# Side-chain replacements in a nanobody against a DUF2442 protein

The target was a bacterial DUF2442 domain-containing protein.

Target sequence: MFLHVISAEYLEDYKIAVSFNNGRRGVADLSGALKGLVFEPLKDKSVFSSFVVDEELETIVWPNGADLAPEYIYFQAFKDDPELQSQFRKWGYVDNHESHTDIKASEVLKNSNKKTTEGFF

Starting nanobody, numbered sequentially along the chain: QVQLQESGGGLVQPGSSLRLSCAASGFEFEKFDMHWVRQAPGKGPEWVSIITKRGDVTNYATSVKGRFSISRDNPSKTLYLQMNSLRPEDSAVYYCARFESLRRGGPGDGDYLDYRGQGTQVTVSS

A model of the two together, with the target as the first chain:
């Protein structure tokens, strides 16, 4: 079953209360996601809080067109849940035991054959 | 193949206006949202504005809201940025852009720059 965002509500700072199609609900702290060309503007909380859940994408979308994968939002909402750690390793959001260095989502997903922003800047 | 060509930049005084143009070719322009992005010397790139493919929704960076106006003419495949009340901090190379994906954390992840032009220089100096 593909993970979808059902609903989302702004709380404070860079935190969003979200619910998913698997029945889980949580709070995602997205402060660590606000880097790069299209995500940097979201540091302005008036812009950050202006998201919608797009019915076609079934995830959170911001006014400048930026969006987040439901799996990434799910990870940020439940990253400390011991029962989900194997799933997060499968998704590539959590590295092995040798280092606890934070891994950018784009670096983790390079194996999924995607483009980069190198050509823009 | 996709091509974008910006024009209309120049050297102006604070408080001046400029209108930038972007000529698009090689793709179905009317099927894509379009963006303006700028980059000042020694700084990272800054997103400026979006206009949706039909032209009915626009959004702006907080730093330019109320002063800049994005528009498009789909029959002529042309994107515009009207810049009013220019300030020295608006000095930058301005690019029009078509992003392929703006998603983070999934398939197609990253701030994709598929396509931009060479840019047009705007310099605001007293």
């Amino acid at each position: 079953m593909f993970l979808h965002v059902i609903s989302a509500e702004y709380l404070e700072d860079y935190k969003i209360a979200v619910s998913f199609n698997n029945g889980r609900r949580g709070v995602a702290d997205l402060s660590g996601a606000l880097k790069g060309l299209v995500f940097e503007p979201l540091k302005d909380k008036s812009v950050f809080s202006s998201f919608v859940v797009d019915e076609e994408l079934e995830t959170i979308v911001w006014p400048n067109g930026a969006d987040l994968a439901p799996e990434y939002i799910y990870f940020q909402a439940f990253k400390d849940d011991p029962e989900l750690q194997s799933q997060f390793r499968k998704w590539g959001y959590v590295d092995n035991h040798e280092s606890h260095t934070d891994i950018k989502a784009s670096e983790v997903l390079k194996n999924s054959n995607k483009k980069t922003t190198e050509g823009f800047f | 193949q996709v091509q974008l060509q910006e024009s209309g930049g120049g050297l102006v005084q604070p408080g001046s206006s400029l209108r930038l143009s972007c000529a698009a070719s090689g793709f179905e322009f009317e099927k894509f949202d379009m963006h303006w992005v700028r980059q000042a010397p020694g700084k990272g790139p800054e997103w400026v504005s979006i206009i949706t493919k039909r032209g009915d929704v626009t959004n702006y960076a907080t730093s330019v809201k109320g002063r800049f106006s994005i528009s498009r003419d789909n029959p002529s495949k042309t994107l515009y940025l009207q810049m009013n009340s220019l300030r020295p901090e608006d000095s930058a190379v301005y690019y029009c852009a078509r992003f392929e994906s703006l998603r983070r954390g999934g398939p197609g992840d990253g701030d994709y720059l598929d396509y931009r032009g060479q840019g047009t220089q705007v310099t605001v100096s007293s």

All structures and binding effects described here were computational predictions, not measurements.

## The CDR3 loop and CDR2

The first mutant changed the binder's proline 107 to tyrosine, glycine 110 to glutamate and tyrosine 112 to glutamine. Predicted binding to the target under these replacements was improved. None of these CDR3 positions held a steady contact before or after, although Tyr112 had grazed target Thr116. The binder shifted, however, and its Leu102 and Arg104 engaged the target more fully, suggesting an indirect benefit through loop shape. All three replacements entered the baseline, the best design so far.

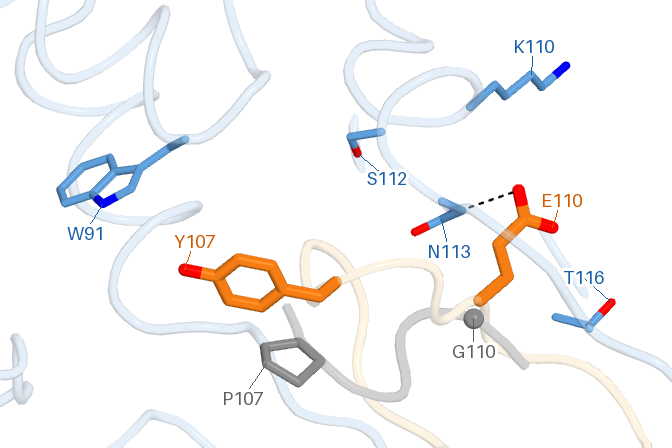
Proline 107 to tyrosine and glycine 110 to glutamate, with old side chains gray, new ones orange, and target residues including Trp91 and Lys110 blue. The close-ups each come from a single predicted structure, whose polar contacts are dashed; the text goes by what most predictions agree on, which may be fewer bonds.

Applied to this baseline, aspartate 109 to asparagine, glutamine 112 to glycine and leucine 113 to phenylalanine were predicted to disfavor binding strongly. The mutant could not be placed reliably on the target. None of the original residues had a steady partner there, so lost contacts did not explain the result.

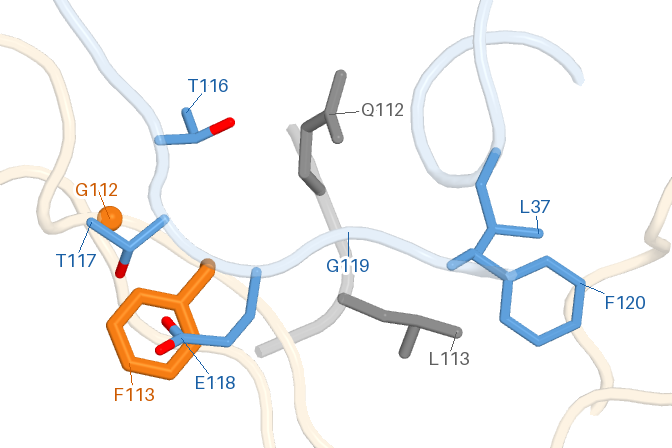
Leucine 113 to phenylalanine and glutamine 112 to glycine, overlaid on the baseline pose with target Leu37, Thr116 and Phe120.

Carrying leucine 102 to glycine and arginine 104 to valine, the modelled complex appeared far less stable than the baseline. Binder Leu102 had rested against target Val38 and Gly65, with a backbone hydrogen bond to Asp67. Binder Arg104 had lain against target Ala33, Phe39 and Leu68, hydrogen-bonding to the backbone of Ala33 and Lys35 while its own backbone paired with Asp67 and Ala69. Glycine lacks leucine's packing surface, and valine lacks arginine's reach and polar tip. Either loss could explain why no dependable pose remained.

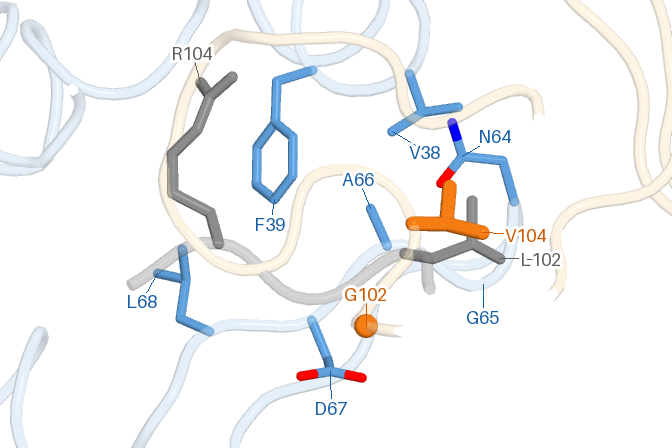
Arginine 104 to valine and leucine 102 to glycine, overlaid on the baseline pose with target Val38, Phe39 and Asp67.

The thing to know about isoleucine 50 to threonine with leucine 102 to valine was that the pair greatly weakened the predicted interaction. Ile50, in CDR2, had leaned on target Asn64, next to the Gly65 touched by binder Leu102. Both replacements removed nonpolar surface from this patch, a plausible reason why the binder's placement became uncertain.

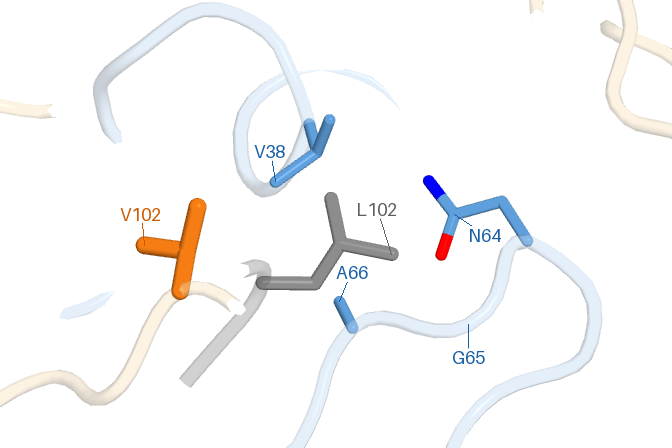
Leucine 102 to valine, overlaid on the baseline pose with target Val38, Asn64 and Gly65.

With leucine 102 to arginine, arginine 103 to isoleucine and arginine 104 to tryptophan introduced, the computed affinity fell sharply. Binder Arg103 had sat against target Asp67 and Ala69 and formed a salt bridge with the aspartate, which isoleucine cannot do. The mutant also put a charge at the leucine's packing site and a rigid ring in place of the flexible Arg104. No credible pose emerged, and the effects could not be separated.

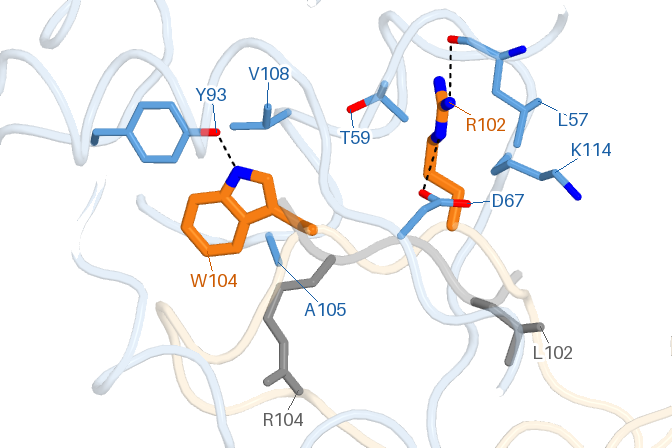
Arginine 104 to tryptophan and leucine 102 to arginine, with target Leu57, Thr59, Asp67 and Tyr93.

The mutant bearing only leucine 102 to glycine showed much poorer predicted binding. This replacement was therefore enough by itself to unsettle the complex. Glycine could in principle keep the backbone bond to target Asp67, so the leucine probably mattered for covering target Val38 and Gly65, or for restraining the loop.

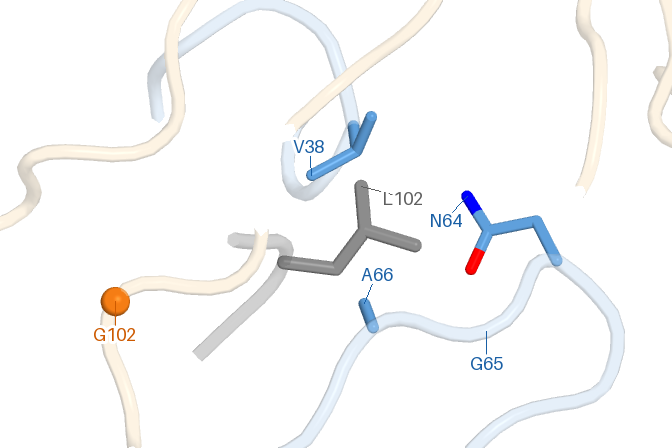
Leucine 102 to glycine, overlaid on the baseline pose with target Val38 and Gly65.

Predicted binding under aspartate 109 to serine was severely impaired. Binder Asp109 had no lasting contact with the target, yet without it no reliable arrangement was found. Its carboxylate may have helped to organize CDR3, although the interface contacts offered no explanation.

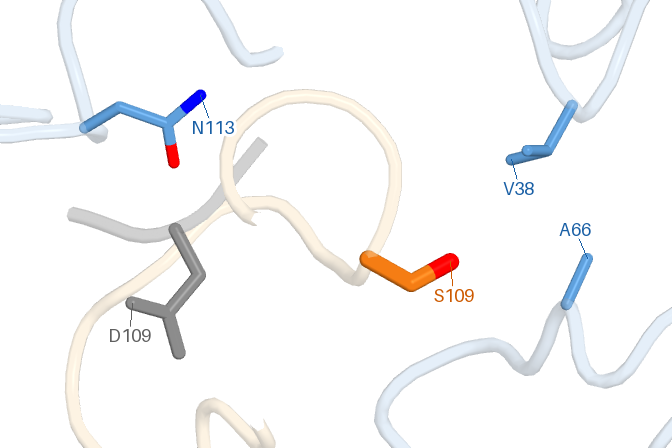
Aspartate 109 to serine, overlaid on the baseline pose with target Val38, Ala66 and Asn113.

Applied together, asparagine 59 to methionine, glycine 106 to serine and glutamate 110 to glutamine strongly disfavored modelled binding. In the binder, Asn59 of CDR2 had lain against target Pro63, Gly106 had brushed target Ala69, and Glu110 had lacked a steady partner. The loss of a compact amide, of backbone freedom or of a negative charge could each have left the pose unresolved.

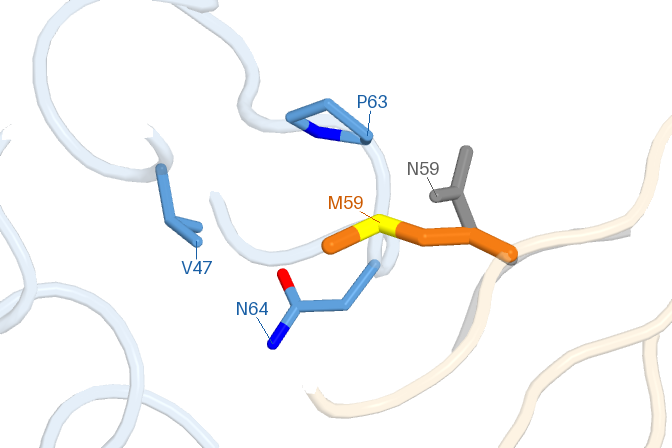
Asparagine 59 to methionine, with target Val47, Pro63 and Asn64.

Carrying aspartate 109 to arginine, the predicted complex appeared far less stable than the baseline, and its geometry was uncertain. Serine and arginine had now each fared badly at this position, as had asparagine alongside other replacements. All removed the carboxylate, which suggested that it served the loop's shape or charge balance.

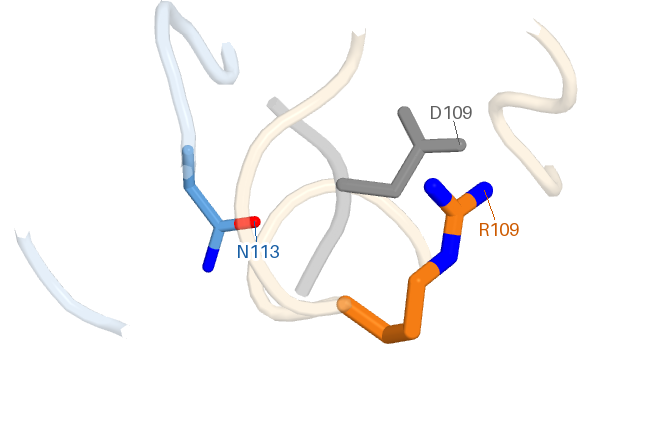
Aspartate 109 to arginine, overlaid on the baseline pose with target Asn113.

## The surface facing target Leu37 and Val38

The main point about phenylalanine 99 to leucine was that it strengthened the predicted interaction. At the base of CDR3, Phe99 had touched target Leu37 and Val38, whereas Leu99 kept only Leu37. The binder repositioned, and its Arg104 gained packing against target Tyr72. The smaller hydrophobic side chain may have let the loop settle more favorably, and Leu99 joined the baseline.

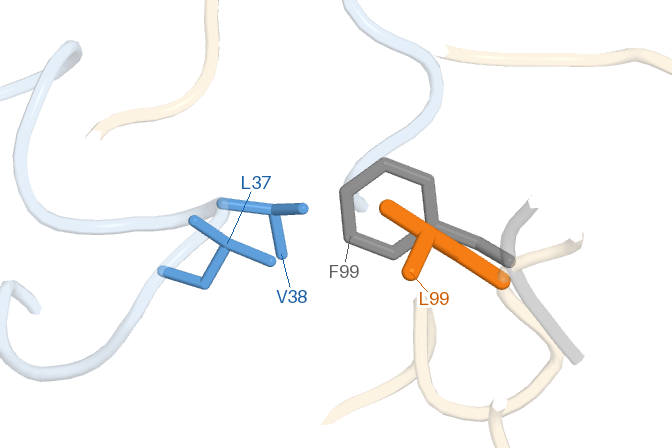
Phenylalanine 99 to leucine, with target Leu37 and Val38.

With histidine 35 to glutamine, leucine 102 to tyrosine and glutamate 110 to leucine introduced, the expected affinity fell steeply. His35, in CDR1, had only skimmed target Asn64, and binder Glu110 had no steady contact. Tyrosine may have been too large for the leucine's place against target Val38 and Gly65, but without a trustworthy pose or separate mutants, the cause remained open.

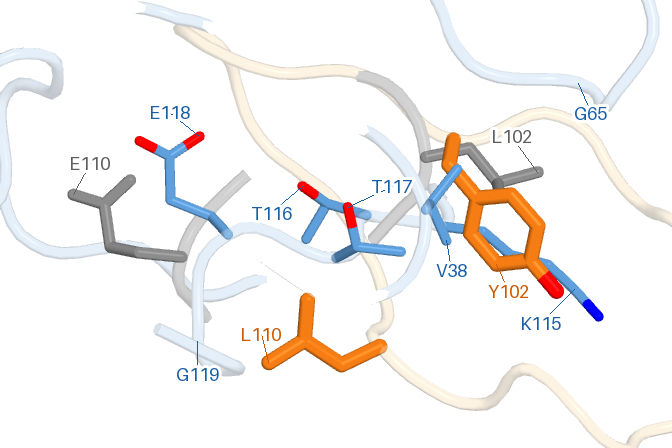
Leucine 102 to tyrosine and glutamate 110 to leucine, with target Val38, Gly65 and Lys115.

## The middle and flanks of CDR3

The mutant combining glutamine 112 to tyrosine with leucine 113 to serine showed essentially unchanged predicted binding. Serine gave up the leucine's packing against target Lys115 and Thr116, while the new tyrosine lightly touched Lys115. In the shifted pose, binder Tyr107 reached target Trp91. These gains and losses may have cancelled, and the baseline was retained.

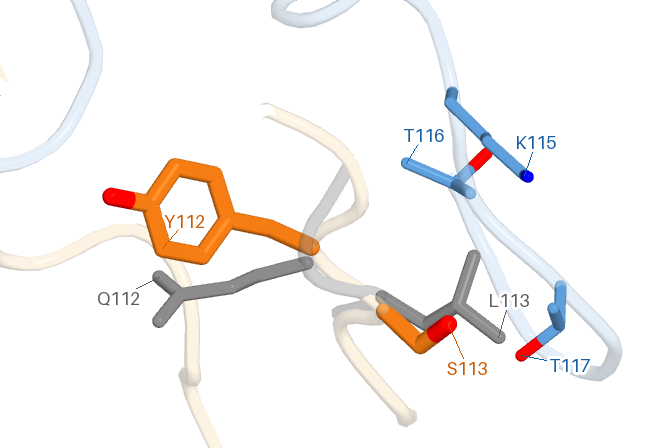
Leucine 113 to serine and glutamine 112 to tyrosine, with target Lys115, Thr116 and Thr117.

Computed binding under tyrosine 107 to phenylalanine and aspartate 111 to valine was improved. The baseline's Tyr107 had no steady contact, but as the pose adjusted, Phe107 settled against target Glu71, Trp91 and Tyr93. A ring without a hydroxyl plausibly suited this largely aromatic patch. Binder position 111 had no steady contact before or after, though an indirect contribution could not be excluded. Both replacements were carried forward.

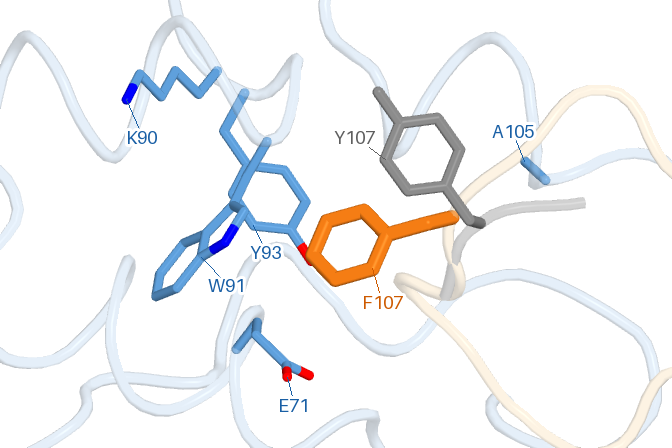
Tyrosine 107 to phenylalanine, with target Glu71, Trp91 and Tyr93.

Applied to the new baseline, serine 101 to tyrosine strongly disfavored predicted binding. The serine had just reached target Val38, whereas the tyrosine found no steady partner. The binder moved, its framework Val37 gaining contact with target Phe120 while its Arg104 lost target Tyr72. The ring was probably too bulky for the loop's previous seating.

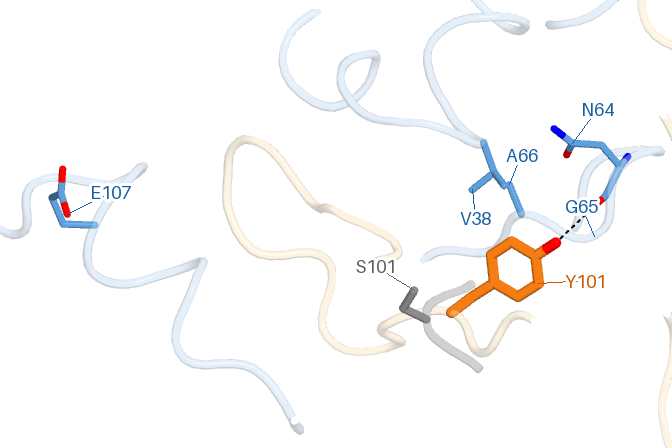
Serine 101 to tyrosine, with target Val38, Asn64 and Gly65.

Carrying serine 101 to tryptophan, valine 111 to tyrosine and leucine 113 to methionine, the modelled complex appeared much less stable than the baseline. In an altered pose, binder Trp101 only grazed target Val38 and Lys104, and binder Tyr111 made no lasting contact. The methionine brushed target Lys110, as the leucine had, and also Glu107. The result was consistent with a penalty for bulk at position 101, without isolating it.

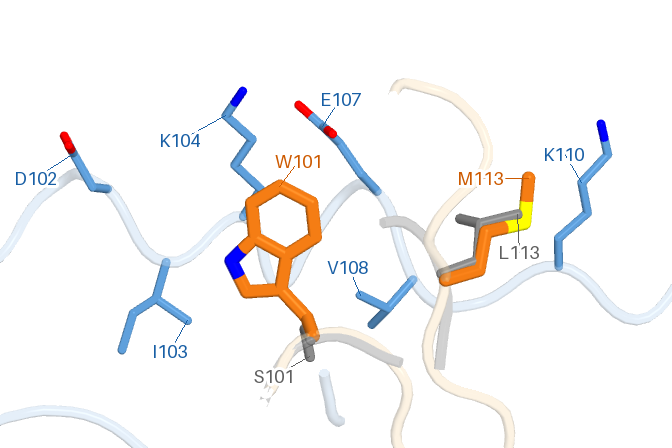
Serine 101 to tryptophan and leucine 113 to methionine, with target Lys104, Glu107 and Lys110.

The thing to know about phenylalanine 107 to lysine with aspartate 114 to phenylalanine was that the pair weakened the predicted interaction. Lysine lost the ring's contacts with target Glu71, Trp91 and Tyr93, and neither residue at binder position 114 engaged the target steadily. As the pose moved, binder Asn59 also lost its hydrogen bond to the backbone of target Pro63. Lost aromatic packing was a likely contributor, and neither replacement was kept.

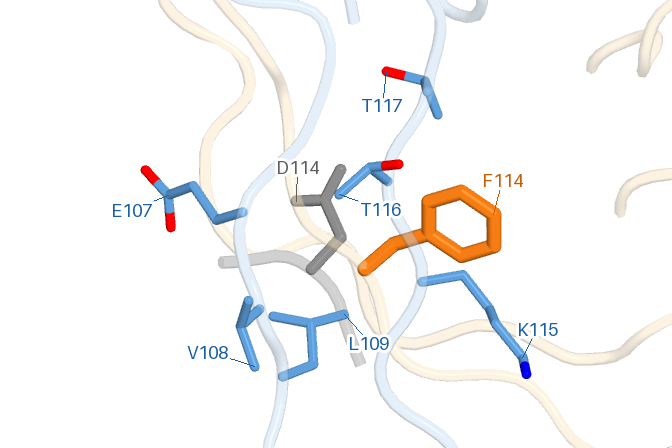
Aspartate 114 to phenylalanine, with target Glu107, Val108, Leu109 and Lys115.

## The interface as a whole

The best design carried phenylalanine 99 to leucine, proline 107 to phenylalanine, glycine 110 to glutamate, aspartate 111 to valine and tyrosine 112 to glutamine. Its predicted binding was far better than that of the starting nanobody, and its interface was modelled with moderate confidence.

Final sequence: QVQLQESGGGLVQPGSSLRLSCAASGFEFEKFDMHWVRQAPGKGPEWVSIITKRGDVTNYATSVKGRFSISRDNPSKTLYLQMNSLRPEDSAVYYCARLESLRRGGFGDEVQLDYRGQGTQVTVSS

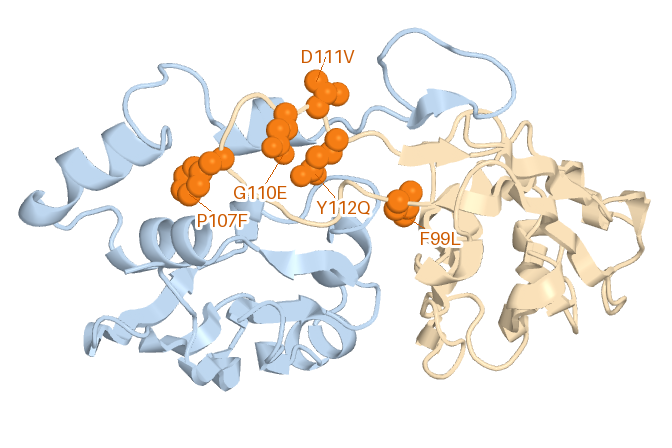
The whole final complex, with the target pale blue, the binder pale orange and the side chains that differ from the start as orange spheres.

The predictions favored a binder anchored by CDR3 positions 102 to 104, with their backbone paired to target Asp67 and Ala69. The preferred side chains were leucine at 102 against target Val38 and Gly65, arginine at 103 for the salt bridge to target Asp67, and arginine at 104 to combine packing with hydrogen bonds to the target backbone. The arginines, however, were replaced only in combinations. The predictions also favored leucine over phenylalanine at 99, beside target Leu37, and a design with phenylalanine at 107, against target Trp91 and Tyr93.

Around this core, binder Ile50 and Asn59 met target Asn64 and Pro63, respectively. The binder's framework Val37, Pro45 and Trp47 covered target Leu37, its Tyr95 and Arg116 lay against target Phe121, and its Thr62 hydrogen-bonded to target Asp44, although these framework positions were never varied. The predictions disfavored large rings at binder position 101, every mutant that replaced Leu102, and every mutant that removed Asp109, even though that aspartate made no steady contact with the target.